# Tuning a nanobody against elongation factor 1-beta

Elongation factor 1-beta is a nucleotide exchange factor in protein synthesis.

Target sequence: MGKVAMNIKIMPCSAEIDIEKLSEEIKKTVEVKDLKIEPIAFGLKAIKILVIVDDSEGSEKIENKIKSVKGVGEVEIESVTLL

Starting nanobody: QVQLVESGGGLVQAGGSLRLSCAASGRISSAYDIGWFRQAQGKEREFVATIRWKSGIQYYTNSVKGRFTISRDDATNTVYLQMNSLKPEDTAIYYCAASLDPRPNRAFRVEAYNYWGQGTQVTVSS

The two are predicted to dock like this:
């Protein structure tokens, strides 16, 4: 197949997590094409990333890599675009 | 058995918007993906967007990403395609389709879709 672009939302495991440091650790773990930090509620922020992967890679593999970063709580794929 | 009924097509000027609806009924729980394909005159049916029903993951072809948004309403079993910033190149018959194939990498493939609606014409004038 071809390549896909994935938009992924990442939640820290608690509000005490340094979101800036977490975002840097995520960048070291996966090759991100874009990263944004967005407020969501109650002082909690989310990290939204764009990654490009081969279509043959399972979404589970990327999710697991991100989940392995200390401080990551939830990982959610929001959209996939066939390039 | 899944039945699909499209509505919302029409004539619109370039830069305009339309919202397509697809009402799904029957054994909807057996479908993994419900989405949209389109066919321009003289061309083959091509993938536009689909939504994986249980997870809510949205899938798009590159040419519509950022302009089109697919969504669903679980209460009414309806799939929507919000089409913004329409271009003459978007002119086509738009078909709602449902796939029973559980494999996510098949969501872009027309041959994976088992059930089809009647189609609704979208015409974008320059």
């Amino acid at each position: 197949m071809g390549k896909v672009a994935m938009n992924i939302k990442i939640m820290p495991c608690s509000a005490e997590i340094d979101i800036e440091k977490l975002s840097e650790e995520i960048k070291k773990t996966v090759e991100v094409k874009d990263l944004k930090i967005e407020p969501i509620a109650f002082g909690l922020k989310a990290i939204k990333i764009l990654v490009i992967v081969d279509d043959s890679e399972g979404s589970e593999k990327i999710e697991n890599k991100i989940k392995s970063v200390k401080g990551v709580g939830e990982v959610e794929i929001e959209s996939v675009t066939l390039l | 058995q899944v039945q699909l009924v499209e509505s919302g097509g029409g004539l619109v000027q370039a830069g305009g918007s339309l919202r397509l609806s697809c009402a799904a009924s029957g054994r909807i729980s057996s479908a993994y993906d419900i989405g949209w394909f389109r066919q321009a005159q003289g061309k083959e049916r091509e993938f536009v967007a689909t939504i994986r029903w249980k997870s809510g993951i949205q899938y798009y072809t590159n040419s519509v990403k950022g302009r089109f948004t697919i969504s669903r309403d679980d209460a009414t079993n309806t799939v929507y395609l919000q089409m913004n910033s329409l271009k003459p190149e978007d002119t086509a018959i738009y078909y709602c389709a449902a796939s029973l194939d559980p494999r996510p990498n098949r969501a872009f493939r027309v041959e994976a879709y088992n059930y089809w609606g009647q189609g609704t014409q979208v015409t974008v004038s320059s």

The site on the target comprises the strand E76–L82, strand residue M6, the partly helical stretch D55–S59 and the chain ends. Numbering runs sequentially along each chain, not by an antibody scheme. All structures and binding changes here are computed, not measured. Each mutant is made from the best design so far.

## P104F

Problem: In which direction does P104F, in CDR3, shift affinity?

Solution: Neither; predicted affinity is about unchanged. Proline makes no stable contact, whereas phenylalanine rests against target M6, S59 and V80, and binder R109 gains a salt bridge to target D55. Extra contacts need not bring a gain, and the mutation is not kept.

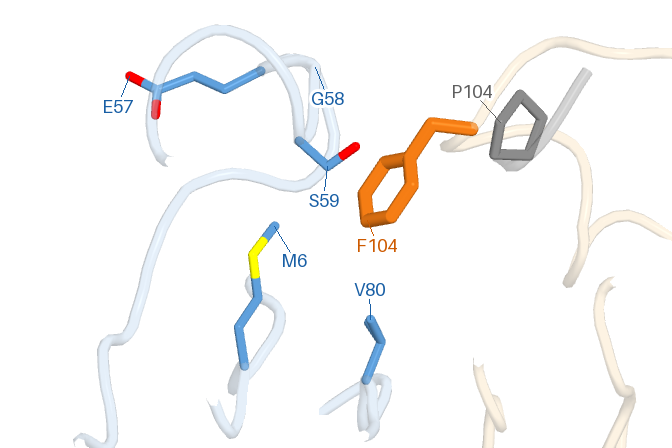
P104F near target M6, S59 and V80, with the old side chain gray, the new one orange and target residues blue. Each close-up shows one of several predicted models, with close polar atoms joined by dashes; the text goes by what most predictions agree on, which may be fewer bonds.

## Y59W

Problem: Which binds more strongly, the CDR2 mutant Y59W or the starting design?

Solution: The starting design, by a large predicted margin. Its tyrosine lies against target V80, while the mutant yields no reliable complex. The larger ring may be hard to accommodate in this design.

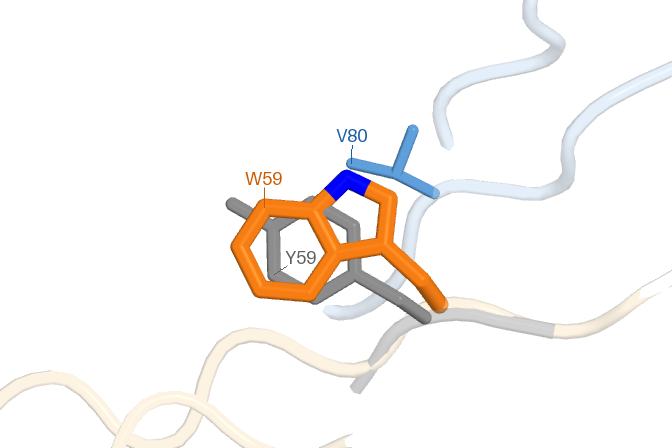
Y59W overlaid on the earlier pose, beside target V80.

## I57T

Problem: Is I57T, in CDR2, harmful or helpful?

Solution: Helpful, the prediction says. Threonine keeps isoleucine's contact with target I77 and adds a hydrogen bond to its backbone, which plausibly explains the gain. Binder F108 also reaches target V80, while binder R109 loosens from target M1. I57T is carried forward.

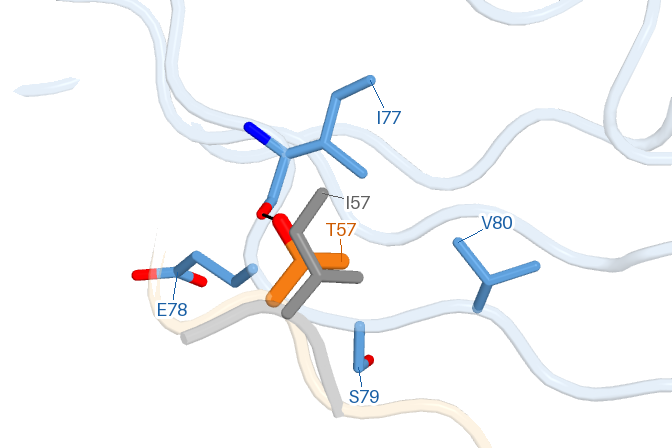
I57T beside target I77–V80.

## Q58D

Problem: Does Q58D, in CDR2, impair binding?

Solution: Yes, predicted binding is severely impaired. Glutamine pairs its backbone with target E78 and V80, but the mutant has no dependable placement. Aspartate is a poor strand former and may disrupt that pairing.

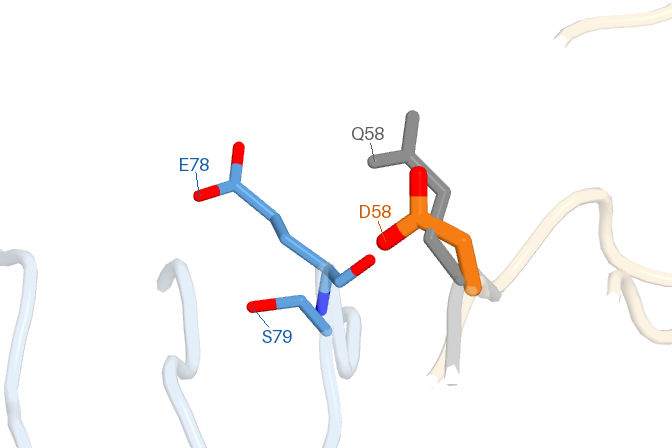
Q58D overlaid on the earlier pose, near target E78 and S79.

## N105Y

Problem: What would you expect from N105Y, in CDR3?

Solution: Expect weaker binding. Asparagine only grazes target D55 and S56, while tyrosine settles against S56. These contacts do not explain the loss.

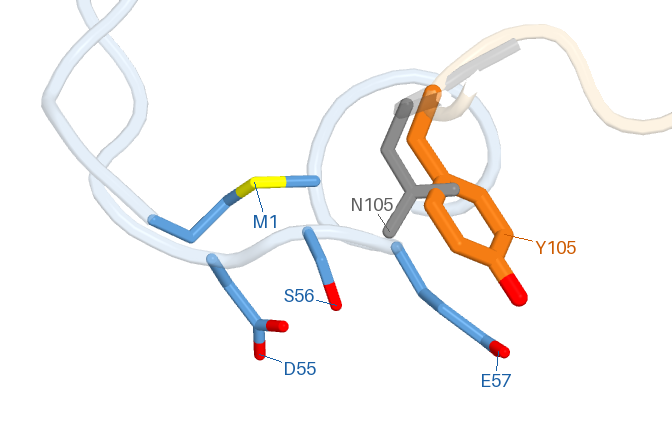
N105Y near target D55, S56 and E57.

## G56R

Problem: Is complex formation favoured or disfavoured by G56R, in CDR2?

Solution: Neither, as modelled. Arginine, like glycine, only brushes target E78, forming no salt bridge. Although binder T57 gains contact with target S79, the mutation is not kept.

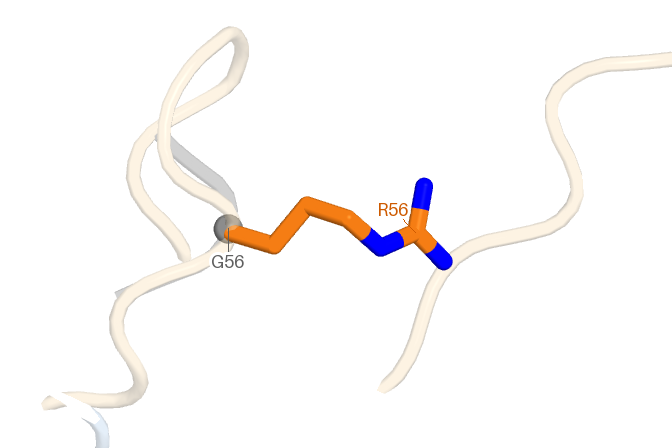
G56R, with no target residue close enough to draw.

## F108I

Problem: Predict how F108I, in CDR3, shifts affinity.

Solution: Downward; computed affinity drops steeply. Phenylalanine covers the hydrophobic target residues V4, V80 and L82, and with isoleucine the binding mode becomes uncertain. A smaller, branched side chain probably cannot span this patch.

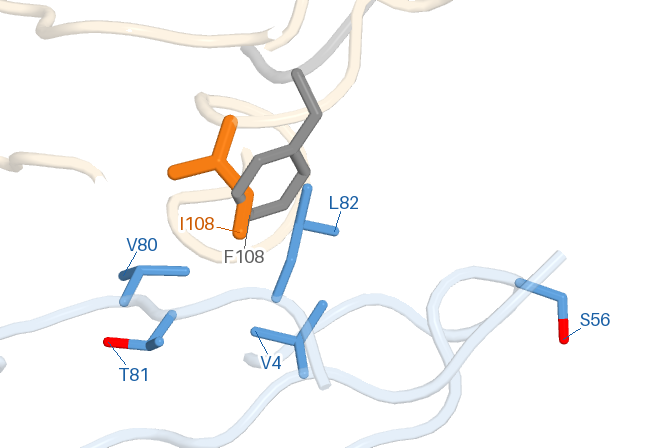
F108I near target V4, V80 and L82.

## T57Y, P104H, R106S and R109W

Problem: How does a mutant with T57Y in CDR2 and P104H, R106S and R109W in CDR3 rank against the best design so far?

Solution: It is predicted to bind far more weakly, with no credible complex. The three original CDR3 residues make little contact, so losing the hydrogen bond from binder T57 is a plausible cause, though not an isolated one.

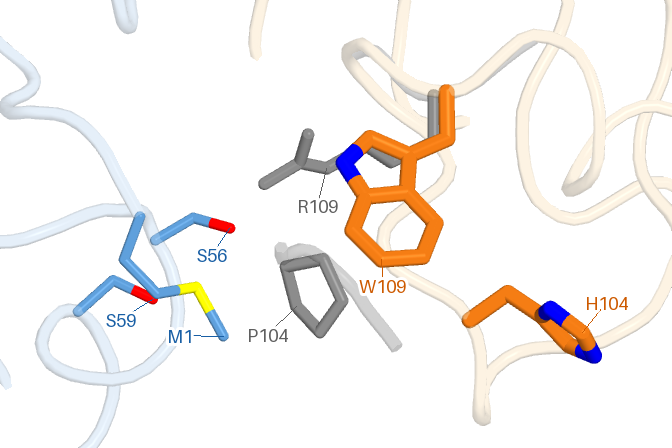
R109W and P104H overlaid on the earlier pose, near target M1, S56 and S59.

## Y59S

Problem: Is Y59S, in CDR2, harmful or helpful?

Solution: Very harmful in the model, which cannot place the mutant reliably. Serine keeps a hydroxyl but lacks the ring that presumably covers target V80.

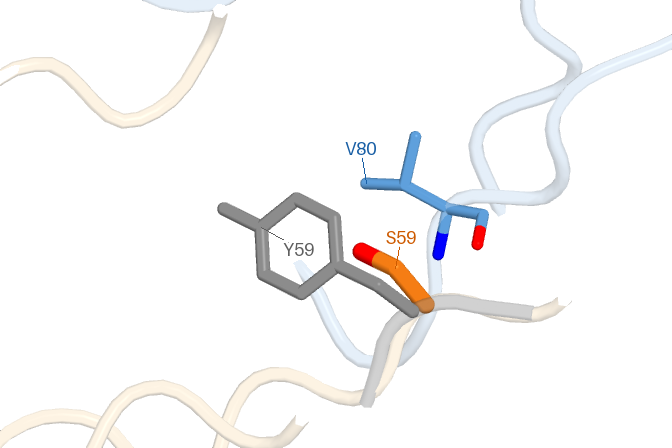
Y59S overlaid on the earlier pose, beside target V80.

## G56R, T57Y, N105G and F108S

Problem: Do G56R and T57Y in CDR2, with N105G and F108S in CDR3, impair binding?

Solution: Yes, predicted binding falls sharply, and no clear arrangement emerges. Both the threonine bonded to target I77 and the ring over target V4, V80 and L82 are gone. Either loss could matter, but the four effects cannot be separated.

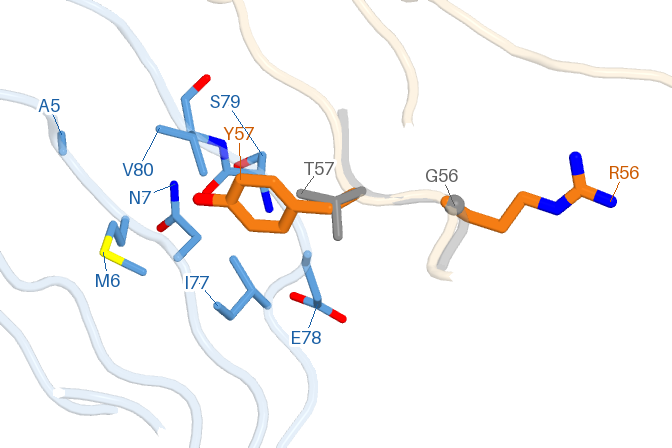
T57Y and G56R overlaid on the earlier pose, near target M6 and I77–V80.

## P104A

Problem: What would you expect from P104A, in CDR3?

Solution: Expect roughly unchanged binding. Proline just skims target S59 and alanine makes no lasting contact, so there seems little to lose. The best design so far still carries only I57T.

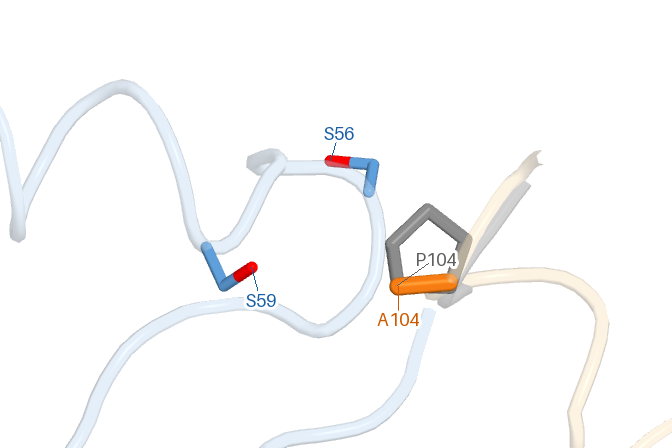
P104A near target S56 and S59.

## Y59I

Problem: Does Y59I, in CDR2, favour or disfavour complex formation?

Solution: Formation is predicted to be strongly disfavoured. Tyrosine's contact with target V80 gives way to an ill-defined complex, suggesting that hydrophobicity alone is insufficient here.

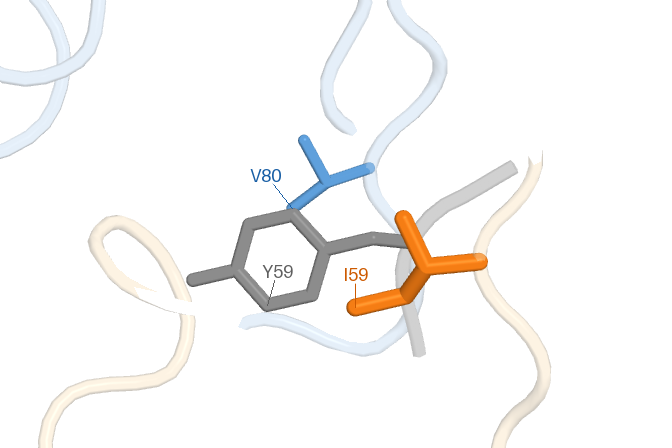
Y59I beside target V80.

## T57V, Y59V, P104I and R109Q

Problem: Which way do T57V and Y59V in CDR2, with P104I and R109Q in CDR3, shift affinity?

Solution: Far downward, by prediction, with no trustworthy fit. The valines remove the hydroxyl facing target I77 and the ring on target V80. These are likelier causes than the lightly engaged CDR3 positions, though none is isolated.

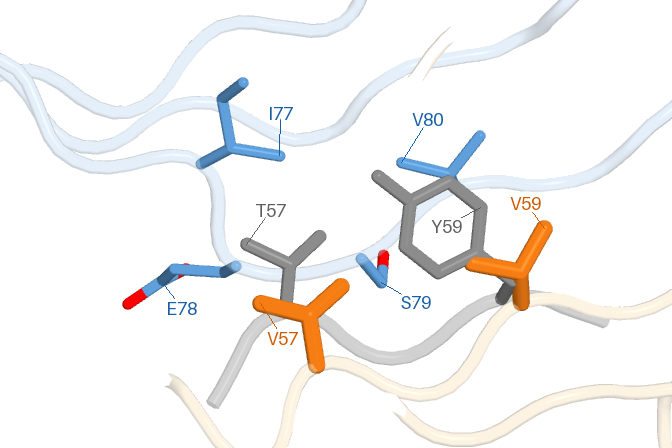
T57V and Y59V along target I77–V80.

## A31V, Q58E, P104F and F108Y

Problem: Which binds more strongly, the best design so far or a mutant with A31V in CDR1, Q58E in CDR2, and P104F and F108Y in CDR3?

Solution: The mutant is predicted to be stronger, and all four mutations are carried forward. Binder Y108 keeps contact with target V4 and L82, gives up V80 and hydrogen-bonds to target D55. Binder F104 covers target M6, S59, I77 and V80, where proline scarcely reached S59. Binder E58 preserves the backbone pairing, and position 31 still makes no stable contact. The two rings may complement each other, but no single mutation can be credited.

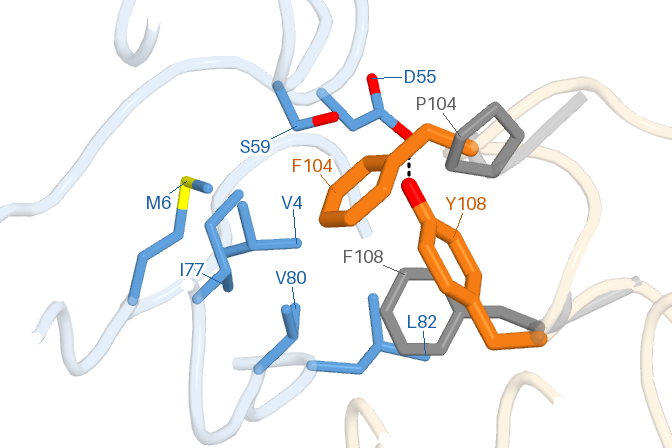
F108Y and P104F near target M6, D55, V80 and L82.

## G56M, T57P, Y59T and R109A

Problem: Are G56M, T57P and Y59T in CDR2, with R109A in CDR3, harmful or helpful?

Solution: Very harmful, as computed, leaving no convincing complex. The mutant lacks the side chains that bond to target I77, rest on target V80 and now form a salt bridge with target D55. Proline may also distort the paired strand, but the blame cannot be apportioned.

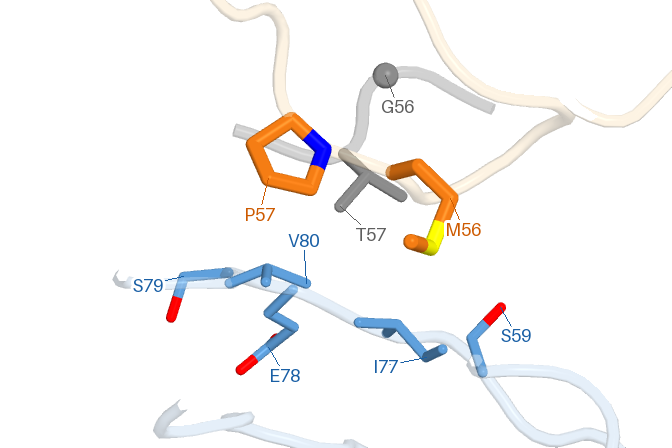
T57P and G56M near target S59 and I77–V80.

## Y59W

Problem: Does Y59W, in CDR2, impair binding of the best design so far?

Solution: No, it improves predicted binding and is kept. Tryptophan sits on target V80 as tyrosine did, binder framework residue F47 gains contact with target L82, and binder Y108 loses target V4. The same mutation fares badly in the starting design, so the intervening mutations apparently let the interface accommodate it. The contacts do not show how.

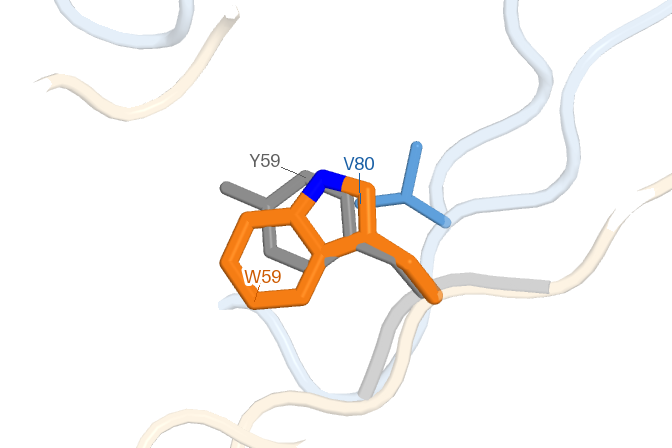
Y59W beside target V80.

## F104S, N105K, Y108F and R109Y

Problem: What would you expect from F104S, N105K, Y108F and R109Y, all in CDR3?

Solution: Expect much weaker binding. Serine trades the broad packing of binder F104 for a hydrogen bond to target S59. Target D55 loses its hydrogen bonds from binder N105 and Y108 and its salt bridge with binder R109, while binder F47 leaves target L82. The losses probably add up.

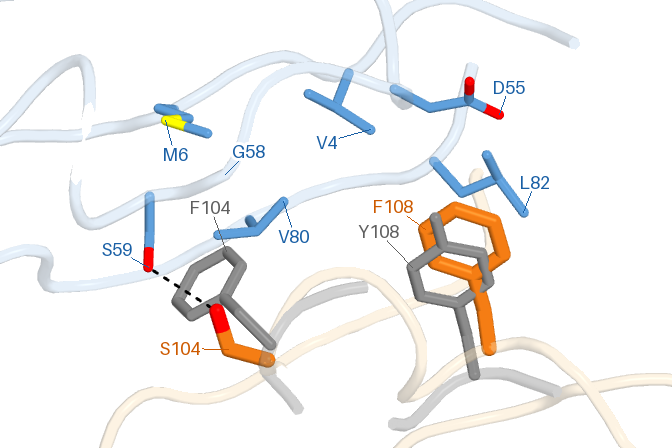
F104S and Y108F near target M6, D55, S59 and L82.

## G56Y, W59L, N105H and Y108W

Problem: Is complex formation favoured or disfavoured by G56Y and W59L in CDR2, with N105H and Y108W in CDR3?

Solution: Heavily disfavoured in the prediction, which finds no reliable binding mode. Replacing the ring on target V80 and the hydrogen-bond partners of target D55 could each contribute.

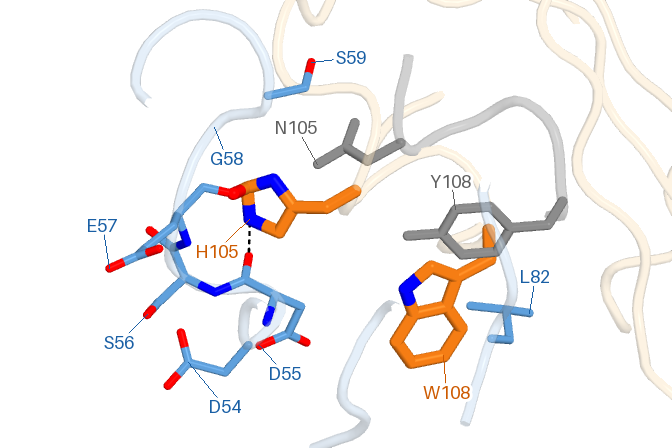
N105H and Y108W overlaid on the earlier pose, near target D54–S59 and L82.

## The final design

The best design overall carries A31V, I57T, Q58E, Y59W, P104F and F108Y, and is predicted to bind far better than the start, in a confidently modelled complex.

Final sequence: QVQLVESGGGLVQAGGSLRLSCAASGRISSVYDIGWFRQAQGKEREFVATIRWKSGTEWYTNSVKGRFTISRDDATNTVYLQMNSLKPEDTAIYYCAASLDPRFNRAYRVEAYNYWGQGTQVTVSS

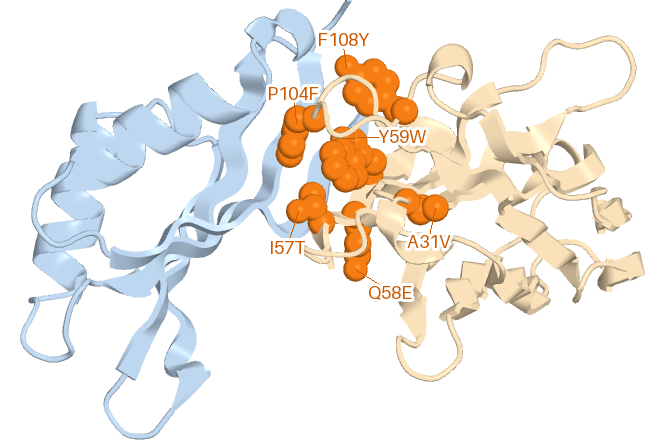
The final complex, with the target pale blue, the binder pale orange and side chains that differ from the start as orange spheres.

## What this target wants

The predictions favour backbone pairing of binder positions 58, 60 and 62 with target E78, V80 and L82. Binder position 58 accepts glutamine or glutamate, and 57 benefits from threonine's hydrogen bond. Position 59 prefers an aromatic ring over target V80, with tryptophan helping only in the later design.

In CDR3, they favour the combination of F104 on the hydrophobic patch around target M6, Y108 between target L82 and D55, and N105 and R109 as polar partners for target D55.

They argue against aspartate at binder position 58, small or aliphatic residues at 59, tyrosine at 105 and isoleucine at 108, though a verdict reached in one design may change in another.